# Nanobody mutations at an acidic and hydrophobic site on a Bet v I family protein

This site asks a binder to solve two chemical problems at once. Aspartate and glutamate side chains, which are costly to bury without polar partners, lie next to leucine, proline, methionine and tyrosine surfaces that call for close nonpolar packing. The target is a Bet v I/Major latex protein domain-containing protein from Asteraceae, and the binder is a nanobody.

Target sequence, possibly a single domain: MALSGKLIGYAEISKKGDVFHDLFRHNPHEIVAIAPNKIIEAVNEENHMAVFKVIGGDLVEELYKSFTIILHVEQKGDGQVATWTFEFEKPNVSVPYPTSMMDYLCDLVKDLDAHGSTN

Starting nanobody: EVQLVESGGGVVQPGGSLRLSCAASGSTISNHSVAWYRQAPGKQRELVALIFPKDIVISADSVKGRFTISRVNAKDTVYLQMNSLRPEDTALYYCYMRVIEGSDSEKYWGQGTLVTVSS

Backbone model:
Amino acid sequence: MALSGKLIGYAEISKKGDVFHDLFRHNPHEIVAIAPNKIIEAVNEENHMAVFKVIGGDLVEELYKSFTIILHVEQKGDGQVATWTFEFEKPNVSVPYPTSMMDYLCDLVKDLDAHGSTN
Amino acid sequence: EVQLVESGGGVVQPGGSLRLSCAASGSTISNHSVAWYRQAPGKQRELVALIFPKDIVISADSVKGRFTISRVNAKDTVYLQMNSLRPEDTALYYCYMRVIEGSDSEKYWGQGTLVTVSS
């Protein structure tokens, strides 16, 4: 049985400017709320990528053996697209795919696009 | 000292509903993960549903669409609304909370409340 999982979500962005920076600098607490002080961040400013490796909290202590969140913001047509990628390993097949968490992160991007950054 | 007290268990017929409550004392619940687990006789404990800060929910596939975890932070109480109950839902249901203190965390378990689904 395949216990390694991958989930990809997309949020299209009409807002111009540095959406990657806005998400990363102005809303990092929204991502860390899931595992406060238990995330290792790696940022590639040139490629507009960020990797959040979850190293503690219930996500990796009660649910998954490992869990990594990847953000990539890239040009698409006249706008941008944010791609969230979850890479995770399940301890057994009964552990669900983390769809509600993906929905939350995609909604975060849509809120930013609709209301702009006030930070 | 953190304590979790479950209530609301009982005997119900298949297709019925129950609402479990878990009252926390010694800590607030607003910034912590809270969950319901269950254990049927002779089986290992299994996650039923977990609610993270920001009300992100992960539920076991076996209860998805039938059970809803929620919380009322002002009452320091977590609920499990169980609908469309089946005999295989018969188990001792435990409340769980992870309390985060800086970089450390502590896990707390209640004593359990029994749910019996039988005709």

All structures and outcomes here are computed predictions, with no experimental confirmation. Each step mutates the baseline, meaning the best design so far. Mutations are always in the nanobody, and numbering runs sequentially along each chain, without an antibody numbering scheme.

## 1. P53I, I100L and S103G

P53 in CDR2 grazes target A33. In CDR3, I100 rests on target P36, and S103 makes a backbone hydrogen bond to target K38. The triple mutant ranks worse and cannot be placed reliably on the target. Losing the proline may loosen CDR2, but the effects of the mutations cannot be separated.

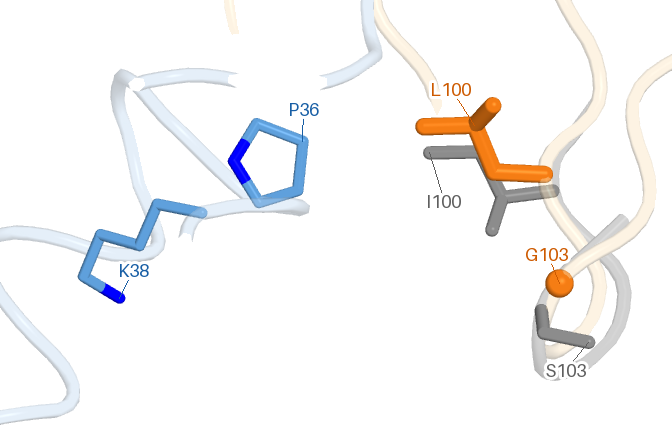
I100L and S103G near target P36 and K38, with old side chains in gray, new ones in orange and target residues in blue. Dashes in these pictures mark polar contacts in a single prediction; only those that persist from model to model count as bonds in the text.

## 2. P53L and S59K

These CDR2 residues make only light contact, P53 with target A33 and S59 with target P96. Predicted binding is reduced, and no dependable pose emerges. Such faint contacts hardly explain the loss, so a change in loop shape is again a possibility.

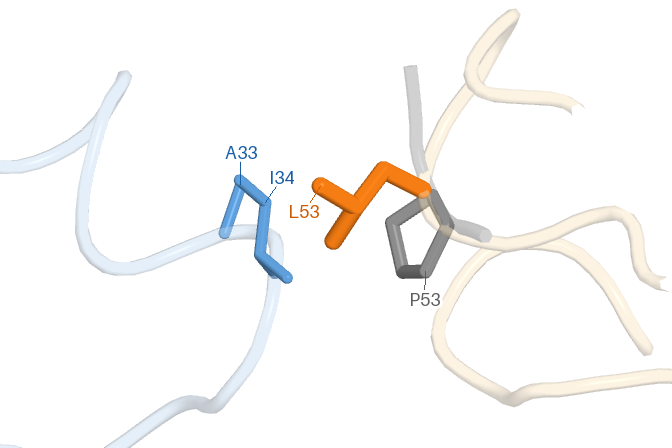
P53L, laid onto the earlier design's pose, beside target A33 and I34.

## 3. S33R and F52P

S33 in CDR1 hydrogen-bonds to target D58, while F52 in CDR2 lies against target I34, D58, L59 and L63. The pair is computed to be unfavorable, leaving the binding geometry uncertain. Arginine may be too long for the serine's place despite its complementary charge, and proline may distort the strand entering the CDR2 turn.

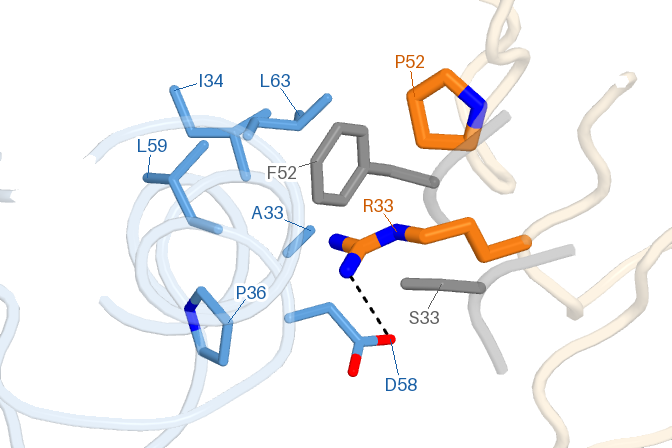
F52P and S33R with target I34, D58, L59 and L63.

## 4. S33G, F52D and R98F

Alongside S33 and F52, this step mutates R98 in CDR3, which touches target G57 and forms salt bridges with target D58 and E61. The variant ranks worse and has no well-defined pose. Removing a positive charge and adding a negative one probably suits this acidic surface poorly.

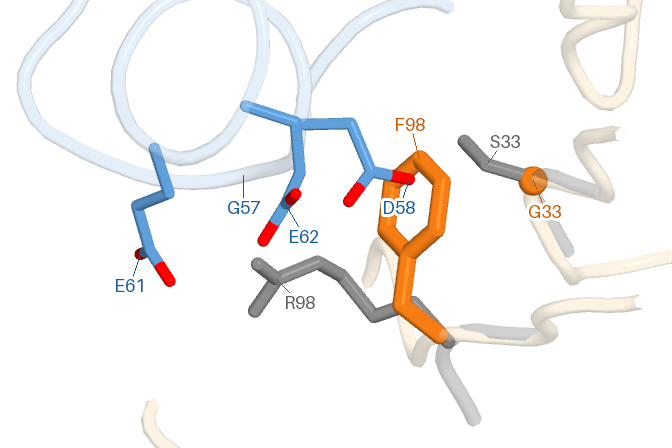
R98F and S33G, laid onto the earlier design's pose, with target G57, D58, E61 and E62.

## 5. S33K and S103W

Both serines form hydrogen bonds, S33 to target D58 and S103, through its backbone, to target K38. Replacing them is predicted to destabilize the complex. The new contacts cannot be read with confidence, though either larger side chain could crowd the interface. The starting design is still the baseline.

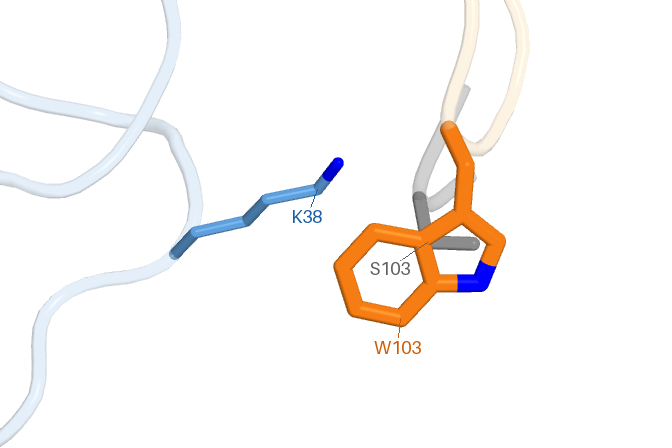
S103W beside target K38.

## 6. I58F

I58 in CDR2 sits against target L63 and P96. With phenylalanine here, predicted binding is improved, and I58F enters the baseline.

The ring keeps both contacts and also reaches target L59, Y64 and P98. Nearby, binder L50 gains contact with target L63, and binder I56 with target S100. Because this mutation is made alone, the gain belongs to it. The likely reason is that a broad aromatic ring fills this hydrophobic patch more completely than isoleucine does.

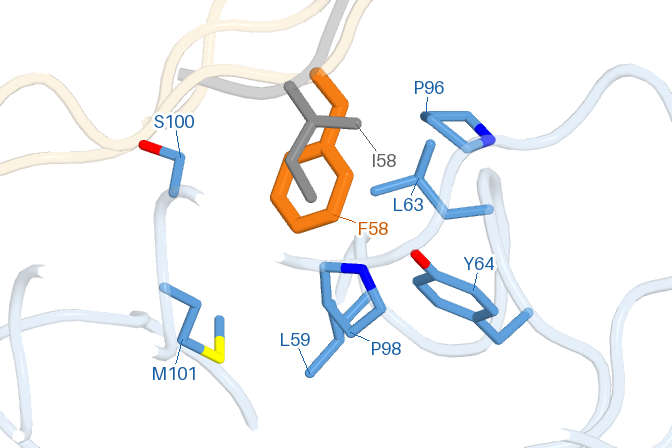
I58F among target L59, L63, Y64, P96 and P98.

## 7. L50R and F52L

In CDR2, L50 contacts target D58 and L63, and F52 contacts these and target L59. Predicted binding is essentially unchanged, so the baseline stays.

R50 forms a salt bridge with target E62, while L52 only brushes target I34. Among other shifts, binder Y96 gains a hydrogen bond to target E62 as binder Y37 loses one. The new charge pair may simply offset the lost interactions.

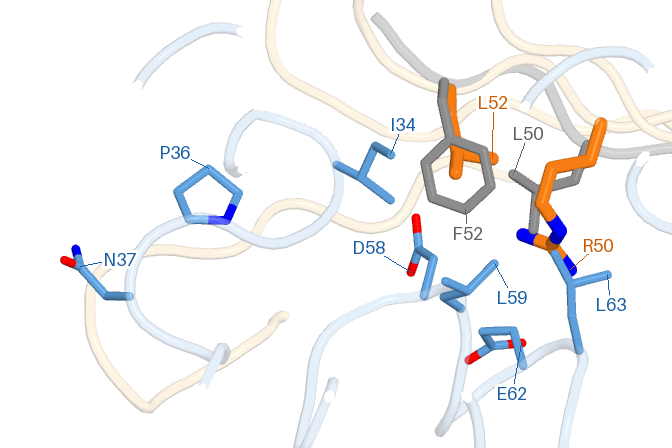
L50R and F52L with target I34, D58, L59, E62 and L63.

## 8. S105Q

S105 in CDR3 has no consistent contact with the target. The mutant ranks about level with the baseline and is not kept.

Q105 hydrogen-bonds to target E61, and binder R98 gains a salt bridge to target E62. However, binder K107 loses its bridge to that glutamate, and binder Y96 lets go of target D58. The polar network appears to be rearranged without net benefit.

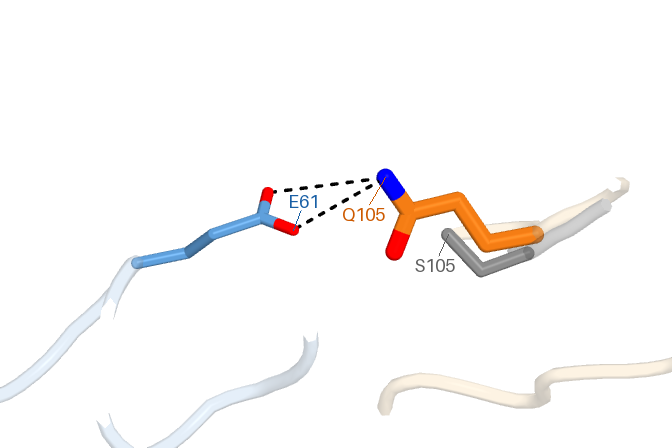
S105Q beside target E61.

## 9. S33P and V57G

S33 touches and hydrogen-bonds to target D58, and V57 in CDR2 makes a backbone hydrogen bond to target S100. This variant ranks far worse, with no trustworthy placement. Proline removes the hydroxyl and restricts the backbone, whereas glycine makes a backbone more flexible. Either could disturb a hydrogen bond that positions the nanobody.

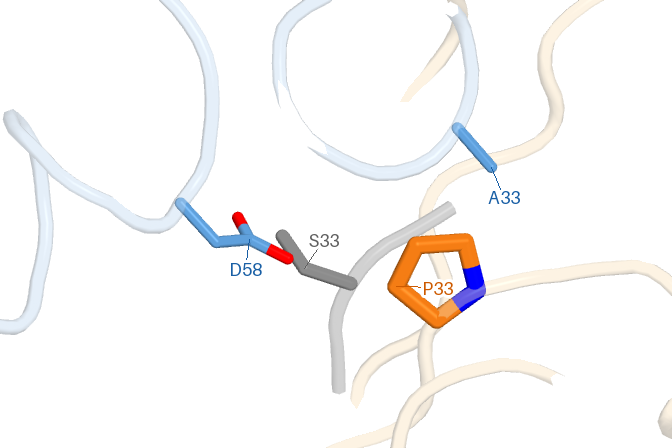
S33P near target A33 and D58.

## 10. S33N, K54W and R98Q

S33 and R98 both engage target D58, R98 also pairs with target E61, and K54 in CDR2 leans on target Y104. Predicted binding is sharply reduced, and the pose is unresolved. Neutral glutamine cannot replace arginine's salt bridges, which is a plausible cause, although added bulk at binder positions 33 and 54 may also matter.

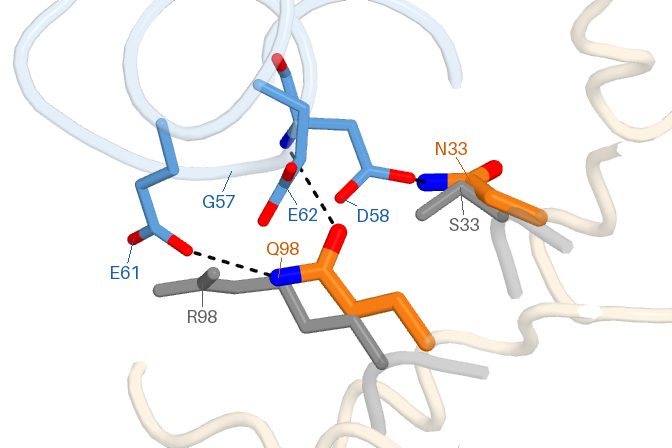
R98Q and S33N with target G57, D58, E61 and E62.

## 11. F58H and S103G

F58 covers target L59, L63, Y64, P96 and P98, and the backbone of S103 bonds to target K38. The combination is computed to be unfavorable.

G103 preserves the backbone bond, but H58 retains only target L63 and P98, and binder L50 loses target L63. This points toward the smaller, more polar ring as a poorer match for the hydrophobic patch.

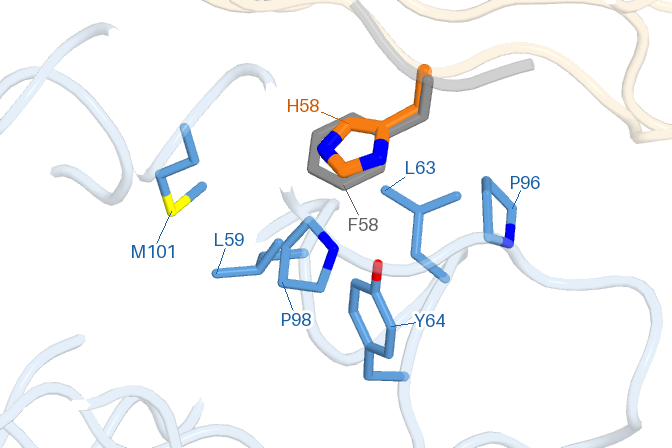
F58H among target L59, L63, Y64, P96 and P98.

## 12. F58M and S103G

The same residues are mutated, F58 on the hydrophobic patch and S103 next to target K38. The design ranks far worse than the baseline and lacks a reliable pose. It differs from the step 11 variant only at binder position 58, where methionine thus fares worse than histidine. A flat, rigid shape may matter here as well as hydrophobicity.

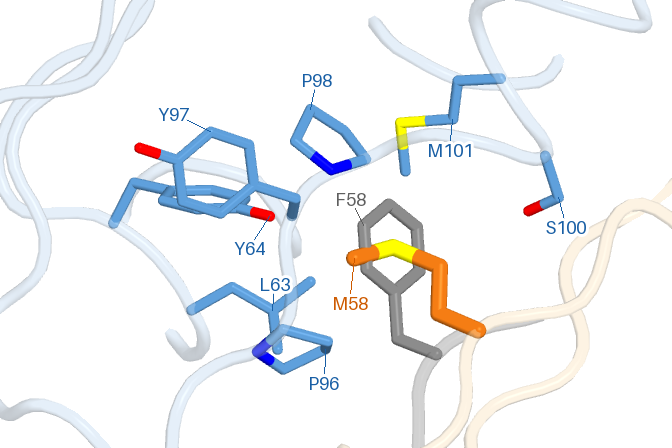
F58M with target L63, Y64, P96, P98 and M101.

## 13. K54R and I56P

In CDR2, K54 touches target Y104, and I56 lies against target I34, S100, M101 and Y104. Together the mutations are predicted to stabilize the complex, and both join the baseline.

R54 keeps target Y104 and adds a salt bridge with target E30, a pairing that lysine makes in the starting design. P56 holds target S100, M101 and Y104, and binder P53 settles onto target A33, although binder L50 and D61 lose contacts. Arginine may span its two partners better, and proline may stiffen the loop in a useful shape, but neither is tested alone.

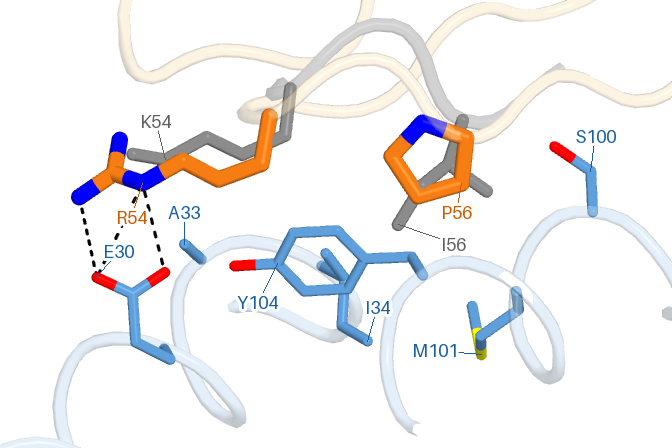
I56P and K54R with target E30, I34, S100, M101 and Y104.

## 14. Y96R and I100Y

In CDR3, Y96 touches and hydrogen-bonds to target D58, while I100 contacts target P36 and N37. The double mutant ranks better and becomes the baseline.

R96 now forms a salt bridge with target D58, and Y100 lies over target P36 and G57. Another positive charge should suit the acidic cluster, and aromatic rings often fit well against proline and glycine. Either mutation, or both, could account for the gain.

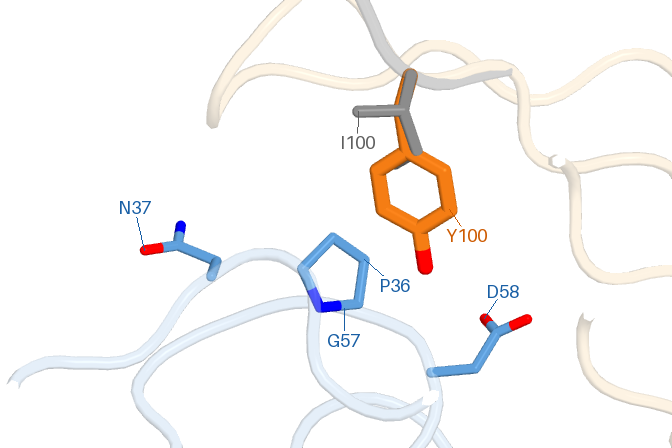
I100Y near target P36, N37, G57 and D58.

## 15. P53M and S103N

P53 rests on target A33, and in this baseline the backbone of S103 bonds to target N37. Predicted binding is reduced.

M53 reaches target P36 as well as A33, N103 keeps the backbone bond, and binder Y100 gains a hydrogen bond to the backbone of target D58. These contacts do not explain the decline, which might reflect lost proline rigidity.

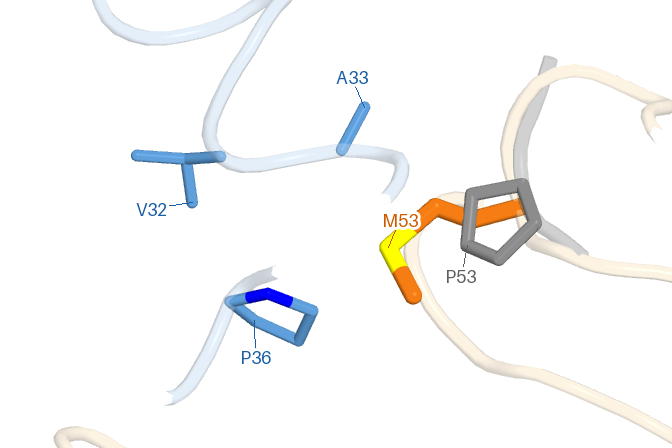
P53M beside target V32, A33 and P36.

## 16. S103D and K107I

S103 bonds through its backbone to target N37, and K107, also in CDR3, forms a salt bridge with target E62. The pair is computed to be roughly neutral and is not carried forward.

D103 keeps the backbone bond, while I107 makes no lasting contact. Binder R96 picks up a salt bridge to target E62, which may compensate for the missing lysine.

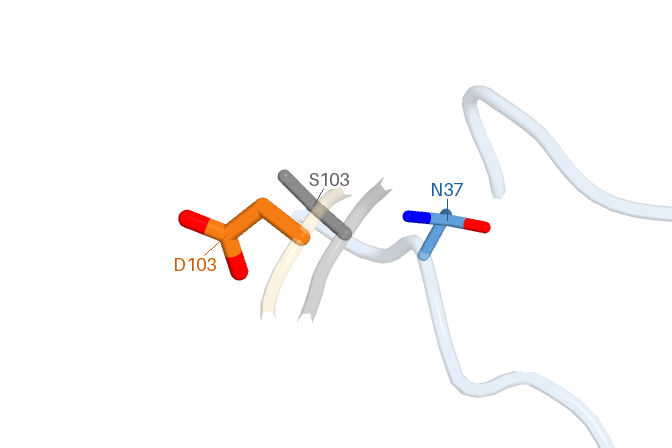
S103D beside target N37.

## 17. R54W and Y100I

R54 pairs with target E30 and touches target A33 and Y104, while Y100 covers target P36 and G57. These mutations are predicted to destabilize the complex severely.

The nanobody shifts, placing W54 against target M101 and Y104, and I100 against target A33, I34 and A35. The salt bridge to target E30 disappears, and binder F52 and P56 lose packing. The arginine, the tyrosine or both probably help set the binding orientation.

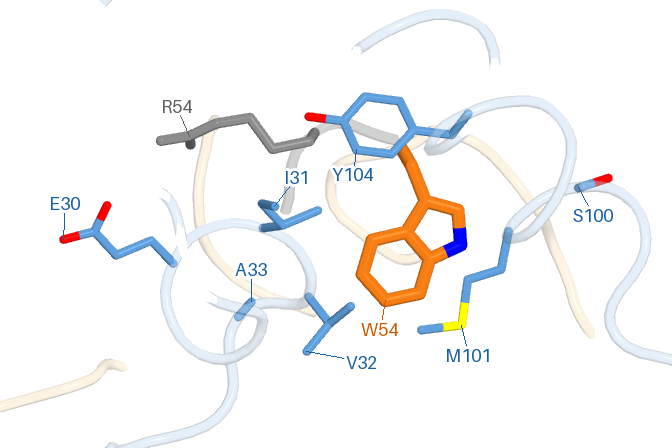
R54W with target E30, A33, M101 and Y104.

## 18. V34L, F52L and S105Q

V34 in CDR1 and S105 have no persistent target contacts, whereas F52 lies against target D58, L59, L63 and M101. Predicted binding is improved, and all three mutations are kept.

L34 still makes no steady contact, and L52 touches the target only lightly. Q105 lies along target K38 and hydrogen-bonds to target E61 and the backbone of target G57. Binder P53 moves from target A33 to I34, and binder Y100 gains target A35. The glutamine's bonds offer a possible explanation, but S105Q alone is neutral in step 8, so any benefit from it seems to depend on the surrounding residues.

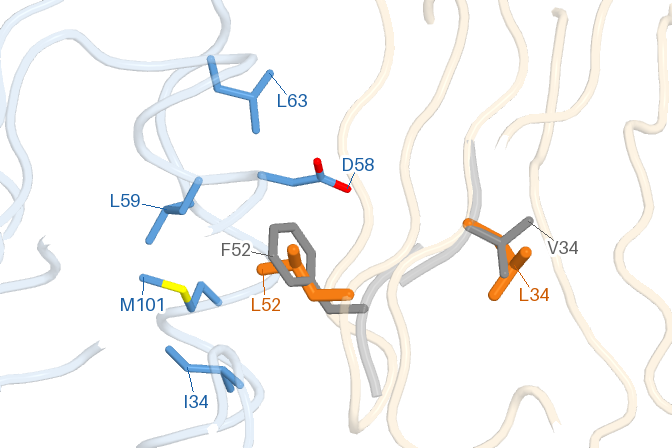
F52L and V34L with target I34, D58, L59, L63 and M101.

## The resulting design

The step 18 design is the best overall, ranking far better than the start, with a confidently predicted interface. It carries V34L, F52L, K54R, I56P, I58F, Y96R, I100Y and S105Q.

Final nanobody: EVQLVESGGGVVQPGGSLRLSCAASGSTISNHSLAWYRQAPGKQRELVALILPRDPVFSADSVKGRFTISRVNAKDTVYLQMNSLRPEDTALYYCRMRVYEGSDQEKYWGQGTLVTVSS

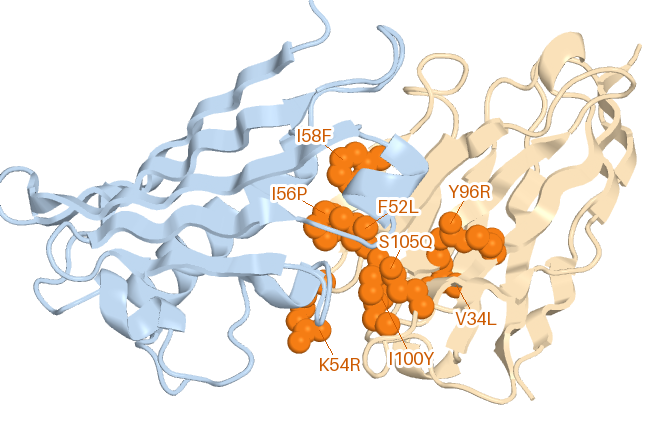
The whole final complex, with the target in pale blue, the nanobody in pale orange and side chains that differ from the start as orange spheres.

## What this target wants from a binder

On the nonpolar side, the predictions favor phenylalanine at binder position 58, against target L59, L63, Y64, P96 and P98. This is the only gain traced to a single mutation. Binder P56 against target M101 and Y104, and binder Y100 over target P36 and G57, are each favored as part of a pair.

On the acidic side, they favor positive charges and hydrogen bond donors. Binder R54 meets target E30, while binder S33, Y37, R96, R98 and Q105 surround target D58, E61 and E62. An extra salt bridge or hydrogen bond seems to add little if it displaces another. Binder position 52 accepts leucine, and K107 appears replaceable when an arginine covers its partner.

The predictions argue against histidine or methionine at binder position 58, tryptophan at 54, neutral residues at 98, and replacing binder S33 or P53. Every such variant ranks worse, though each also carries other mutations, so these cautions are inferred from recurring patterns.